Substitutions in a nanobody designed against ribosome-binding factor A

Target, ribosome-binding factor A from the Terrabacteria group: MAKVRVGRVGEQIKKELSQILQAELKDPRVGFITVTGVDVTNDLSQAKVFLSVLGTEQQKEESLKAIAKATGFIRSELGKRIRLRITPELQFQIDSSIEYGSRIDQLLHKIQEDGNPNV

Starting nanobody, numbered sequentially along the chain: QVQLQESGGGLVQAGGSLRLSCAASGNSFRLIMAGWYRQAPGKERELVAGINIAGITQYADSVKGRFTISRDNAKNTVYLQMNSLKPEDTAVYYCAVVATYYSHRGKLYQYWGQGTQVTVSS

Co-folded model of the target and the binder:
Amino acid sequence: MAKVRVGRVGEQIKKELSQILQAELKDPRVGFITVTGVDVTNDLSQAKVFLSVLGTEQQKEESLKAIAKATGFIRSELGKRIRLRITPELQFQIDSSIEYGSRIDQLLHKIQEDGNPNV
Amino acid sequence: QVQLQESGGGLVQAGGSLRLSCAASGNSFRLIMAGWYRQAPGKERELVAGINIAGITQYADSVKGRFTISRDNAKNTVYLQMNSLKPEDTAVYYCAVVATYYSHRGKLYQYWGQGTQVTVSS
């Protein structure tokens, strides 16, 4: 069995998913996204895909839901483009780092938001 | 800390043109994504155009063929050229960017501009 470096597979998946998500999805709720990272399990059976989505928090949630609904299609397209025996299962999630507003407004927004301070 | 400075809005007659600019300033950052959103009264903020670090663009269907987004990486500035303007384009236009800092690799920060009013008269 040929051993494939997990990092190489992750980078290849990142490249192919970037193209698939930009070119092959027709749902407008997907919005404008960038694949920022892919973590693949050592056995290559699962891939965690991190996304940056430009938009409001509601638009980011709608984008993720639309992408999740299209996971089967996306995985099928990925399988046509990579040369692995089995295509990894995909889990999509939003990259966790988000700041809002100007430098000083970030502190004020924390005070103004009831019980949900932003980073 | 990235700061955004928008300019170029105003009042224009239908059929006219405007060019919006959004200059990002700060220390040791890169723009991963940038875009323009607009919000008309009583409506949700909607994506008008986006551009990422690879130069890939996306447009709302309502502006395709009329608007062009571009970026000048040397100036960290994003532009929206708006041609053949219609009264329906009247809105506050917001610049939005996603940036990463060299000191915080792998972390992404989104910033919104203050907004600039675009009014297209009949």
């Amino acid at each position: 069995m040929a051993k494939v470096r997990v990092g190489r597979v992750g980078e290849q998946i990142k490249k192919e998913l970037s193209q698939i998500l930009q070119a092959e999805l027709k749902d407008p709720r997907v919005g404008f996204i960038t694949v920022t990272g892919v973590d693949v399990t050592n056995d290559l059976s699962q891939a965690k895909v991190f996304l940056s989505v430009l938009g409001t928090e509601q638009q980011k949630e709608e984008s993720l839901k639309a992408i999740a609904k299209a996971t089967g299609f996306i995985r099928s397209e990925l399988g046509k483009r990579i040369r692995l025996r089995i295509t990894p299962e995909l889990q999509f999630q939003i990259d966790s780092s988000i700041e809002y507003g100007s430098r000083i407004d970030q502190l004020l927004h924390k005070i103004q938001e009831d019980g949900n301070p932003n980073v | 800390q990235v700061q955004l400075q928008e300019s170029g809005g105003g009042l224009v007659q239908a059929g006219g043109s405007l060019r919006l600019s959004c200059a990002a300033s700060g220390n040791s950052f890169r723009l991963i994504m940038a875009g323009w959103y607009r919000q008309a009264p009583g409506k949700e903020r909607e994506l008008v155009a986006g551009i990422n670090i690879a130069g890939i663009t996306q447009y709302a269907d309502s502006v395709k063929g009329r608007f062009t987004i571009s970026r000048d990486n040397a100036k960290n500035t994003v532009y929206l050229q708006m041609n053949s303007l219609k009264p329906e384009d009247t809105a506050v236009y917001y610049c939005a960017v996603v940036a990463t800092y060299y000191s915080h690799r792998g972390k992404l920060y989104q910033y919104w501009g203050q907004g600039t009013q675009v009014t297209v008269s009949s």

All structures and binding outcomes described here were computed, and none was measured.

The first candidate, G35Y/I56Q, had much weaker predicted binding than the starting design, which remained the template. Binder G35 in CDR1 had grazed target L54, and I56 in CDR2 had packed against target Q22. The candidate could not be placed reliably on the target. A tyrosine may have been too large for the glycine's space, but the two effects could not be separated.

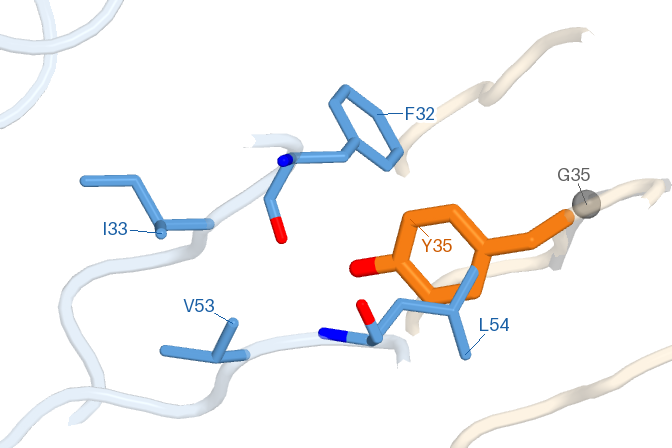
G35Y laid onto the earlier pose near target F32, I33, V53 and L54, with the old side chain gray, the new one orange and target residues blue. The close-ups each come from a single predicted structure, whose polar contacts are dashed; the text counts only contacts that most of the models share.

A54D/T100R was expected to help, and it became the template. Neither original residue had kept steady contact with the target. In CDR3, R100 now formed a salt bridge with target D95, while D54 in CDR2 lightly touched target K14. The pose shifted, and binder Y37 traded a hydrogen bond to the target G55 backbone for one to target Q59, while binder R45 and Q58 each lost a hydrogen bond. Both new charges faced opposite ones, which probably contributed, although neither substitution was tested alone.

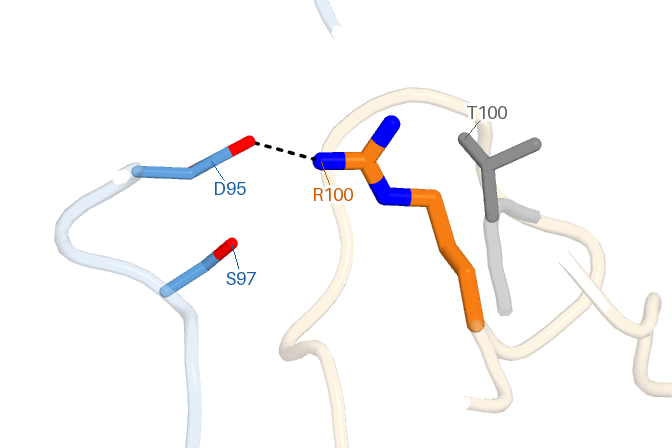
T100R with target D95 and S97.

Predicted binding was weaker with V98F/Y101E, both in CDR3, and the template was kept. Binder V98 had rested against target L54, and the larger F98 also reached target S52 and V53. Binder Y101 had packed against target V119, whereas E101 found no steady partner. The pose moved and binder Y37 lost its hold on target Q59. The ring may have displaced the binder, or the loss of the tyrosine may have outweighed the added packing.

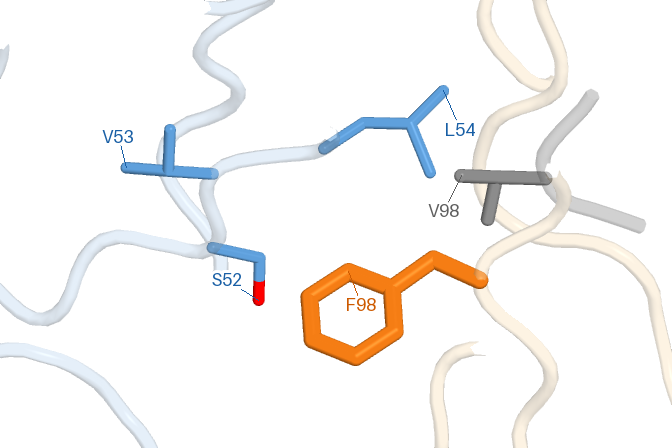
V98F with target S52, V53 and L54.

R105G left predicted binding essentially unchanged and was not carried forward. Neither arginine nor glycine at this CDR3 position made steady contact with the target, so the side chain appeared dispensable. Binder R45 regained a backbone hydrogen bond to target Q59 without evident benefit.

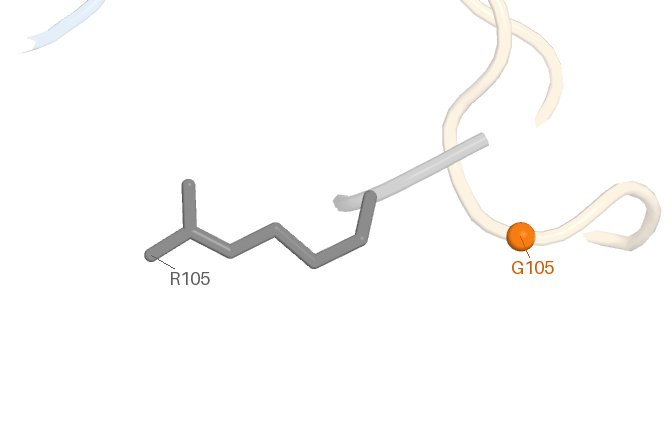
R105G, with the old binder laid onto the new pose and no target residue close enough to be drawn.

M33S strengthened predicted binding and was adopted into the template. The CDR1 methionine had lain across target strand residues F32, I33, T34, S52, V53 and L54, whereas serine touched only F32. The pose shifted, and binder D54 formed a salt bridge with target K14. Removing bulk may have let the nanobody settle closer to that lysine, so the methionine's broad contact had not necessarily been an advantage.

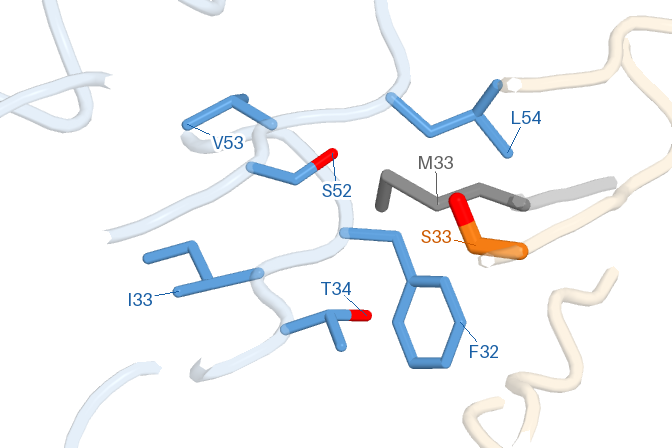
M33S with target F32, I33, T34, S52, V53 and L54.

At the same position, S33R was expected to hurt severely and was discarded. Serine had sat against target F32, but with arginine no dependable complex was obtained. A long, charged side chain would probably be hard to accommodate against these uncharged strand residues. The order of preference, serine over methionine over arginine, suggested a site suited to a small, neutral residue.

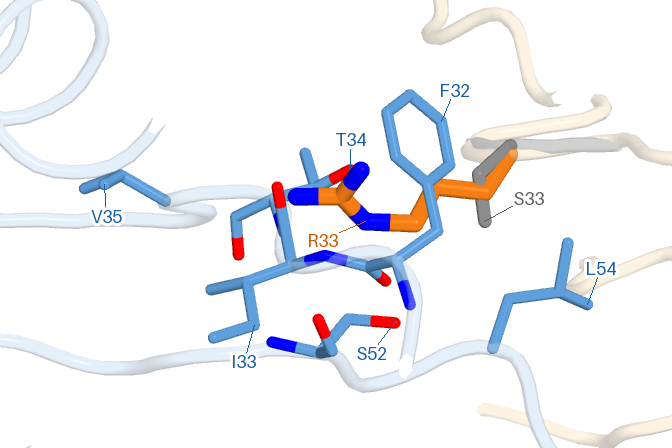
S33R laid onto the earlier pose near target F32, I33, T34, V35, S52 and L54.

S28F/I56S gave weaker predicted binding, so the template stood. Position 28 in CDR1 made no steady target contact as either serine or phenylalanine. Binder I56 had packed against S18 and Q22 on a target helix, but S56 only brushed target Q22 and F32, and the salt bridge from binder D54 to target K14 disappeared. The shorter side chain may have left CDR2 poorly supported, though S28F could also have contributed.

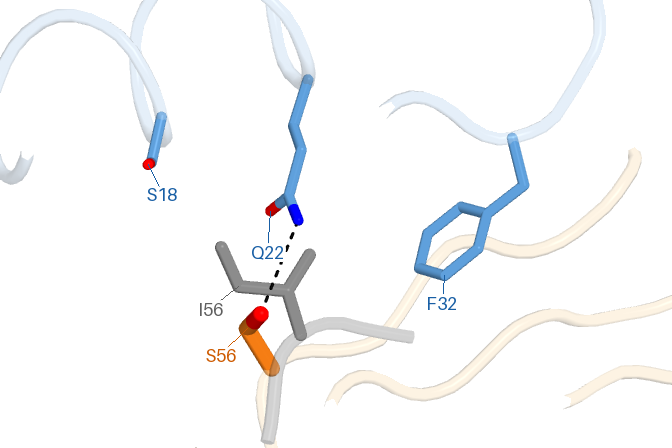
I56S with target S18, Q22 and F32.

With G50Y/L108D, predicted binding fell sharply, and neither substitution was kept. Binder G50 in CDR2 had been in slight contact with target F32. In CDR3, L108 had packed against target D95 and I98 and shared a backbone hydrogen bond with the latter. The candidate's placement was too uncertain to assign new contacts. Crowding by tyrosine and repulsion between the new aspartate and target D95 were both plausible causes.

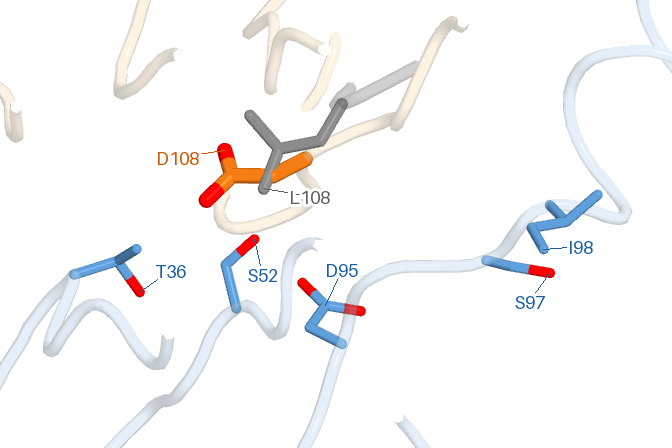
L108D with target T36, S52, D95, S97 and I98.

A34L/D54M was also expected to hurt greatly, and it was set aside. Binder A34 in CDR1 had only skimmed target F32 and L54, while binder D54 had paired with target K14. No reliable binding arrangement emerged. Methionine could not preserve the salt bridge, but the leucine might also have disturbed the binder's own packing.

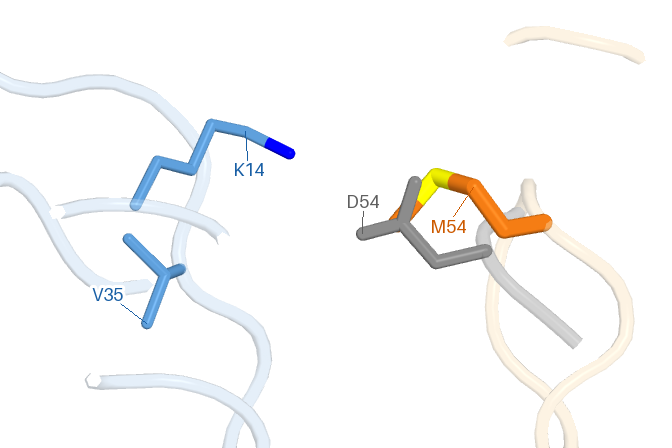
D54M laid onto the earlier pose near target K14 and V35.

I56L made no appreciable difference to predicted binding, and the template retained isoleucine. The leucine still packed against target S18, although it lost the contact with target Q22. A nonpolar side chain of the same size was apparently sufficient beside this helix.

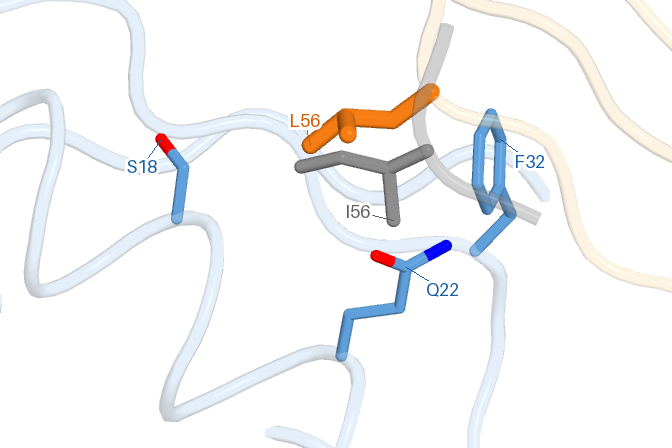
I56L with target S18, Q22 and F32.

Predicted binding was far weaker for N27Y/G50W, which was not retained. Binder N27 in CDR1 had no steady target partner, and G50 had lain at the edge of target F32. The candidate had no well-defined position on the target. As with G50Y, a large ring replaced a residue with no side chain, making crowding a likely explanation, although N27Y could not be excluded.

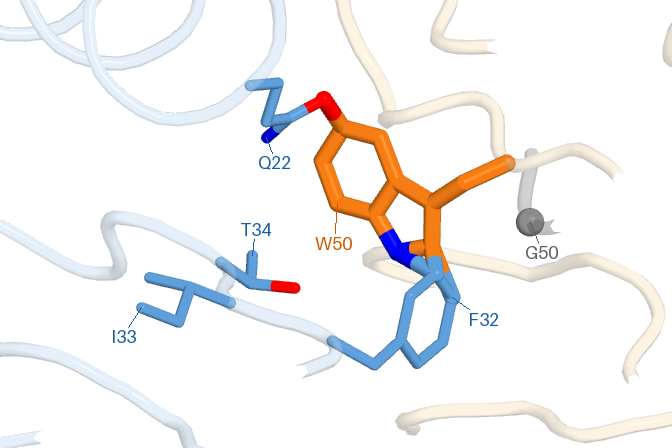
G50W with target Q22, F32, I33 and T34.

The candidate I56S/Y111R was expected to hurt, and the template again stayed in place. Binder S56 gave up the packing against target S18 and only grazed Q22. In CDR3, Y111 had lightly touched target D105, but R111 made no steady contact despite its complementary charge. The pose shifted and the salt bridge to target K14 was lost. Both candidates containing I56S had now lost that bridge, which strengthened the inference that position 56 helped hold CDR2 in place.

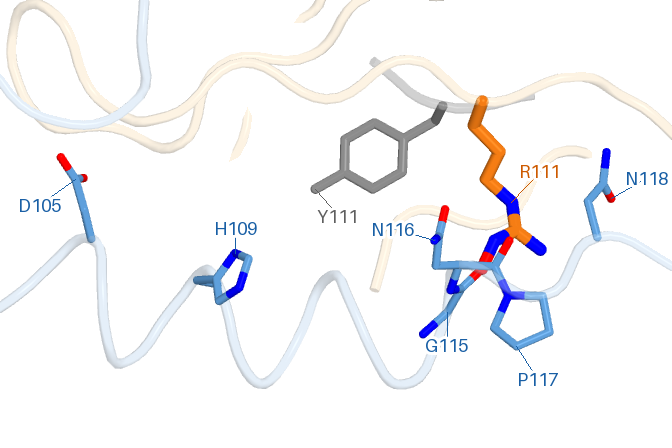
Y111R with target D105, H109, G115, N116, P117 and N118.

N27V/I32R, both in CDR1, greatly weakened predicted binding and was dropped. Binder N27 had made no steady target contact, and binder I32 had just reached target T34 and T36. The complex could not be modelled with confidence, and these sparse contacts did not explain so large a loss. An unfavorable charge beside the target strand or a change in loop shape remained possible.

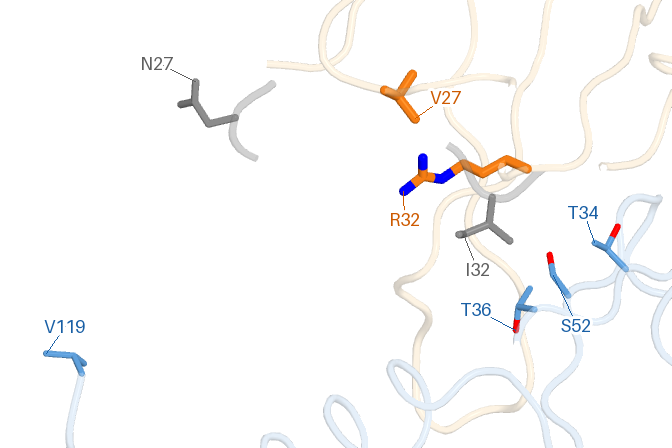
I32R and N27V with target T34, T36, S52 and V119.

For G50Y/Y111T, predicted binding was much weaker, leaving the template unchanged. Where glycine had only brushed target F32, Y50 packed against target F32 and L54 and hydrogen-bonded to target T34. Binder T111 lacked the tyrosine's slight contact with target D105. The pose shifted, and despite new contacts from binder R45 and L47, binder S33 and N52 both left target F32, while binder Y37 lost its hydrogen bond to target Q59. The ring seemed to gain contacts at its neighbors' expense, consistent with the other aromatic substitutions at position 50, though none was tested alone.

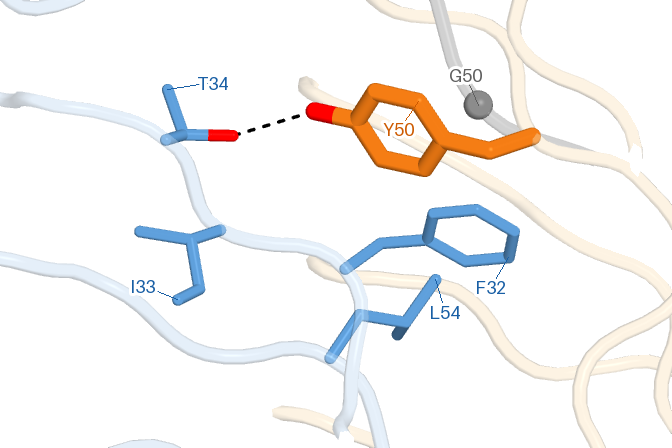
G50Y with target F32, I33, T34 and L54.

A34M/Y111V was expected to help and became the new template. Binder M34, like the alanine before it, only skimmed target F32 and L54, and V111 lost the tyrosine's marginal contact with target D105. The contacts at these positions did not account for the gain, and neither substitution could be credited alone. The result did suggest that position 34 could accept a larger residue and that Y111 was not essential.

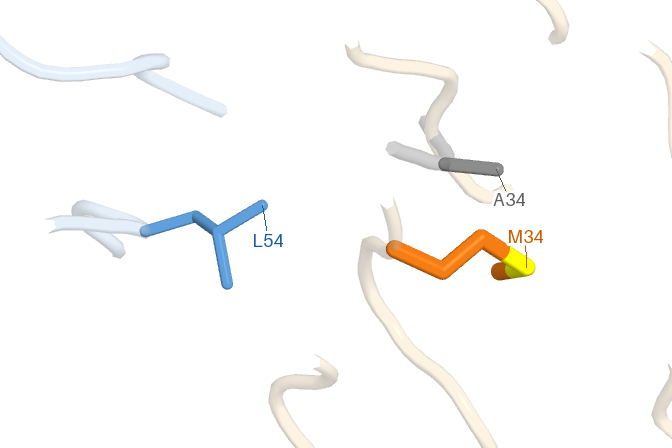
A34M with target L54.

This candidate was the best overall. It carried M33S/A34M/A54D/T100R/Y111V, with a confidently modelled interface and much stronger predicted binding than the starting design.

Final nanobody: QVQLQESGGGLVQAGGSLRLSCAASGNSFRLISMGWYRQAPGKERELVAGINIDGITQYADSVKGRFTISRDNAKNTVYLQMNSLKPEDTAVYYCAVVARYYSHRGKLYQVWGQGTQVTVSS

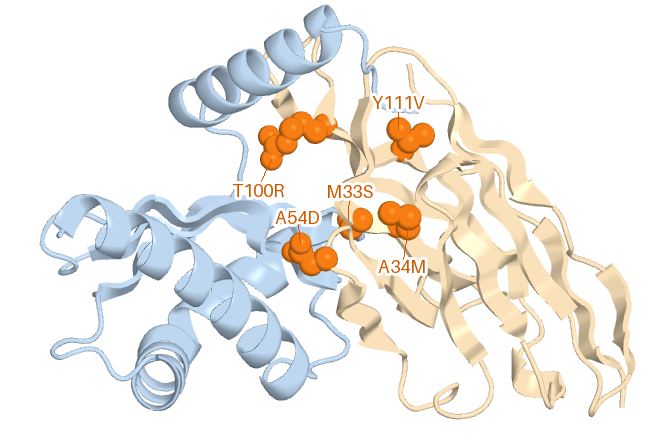
The whole final complex, with the target pale blue, the binder pale orange and side chains that differ from the start as orange spheres.

Taken together, the predictions favored a binder that fitted closely over the target's strands. Binder Y37, A96, V98 and Q110 surrounded target L54, with Y37 and Q110 also hydrogen-bonding to target Q59 and K60, respectively, and binder W112 covered target G55 and T56. Binder S33, N52 and Q58 met target F32, while binder I32 and N52 met target T34. Most of these positions were never varied, so their roles rested on the modelled structure. Around this core, the favored designs had an acidic residue at binder position 54 for target K14, a basic one at 100 for target D95, isoleucine or leucine at 56 against the helix, and leucine at 108.

The predictions favored keeping binder position 33 small and neutral, with arginine clearly disfavored. On the less certain evidence of paired substitutions, they also argued against aromatic rings at 35, 50 and 98, small or polar residues at 56, arginine at 32 and an acid at 108. Small side chains facing the target's strands, flanked by complementary charges, generally fared better than bulky ones that made more contacts.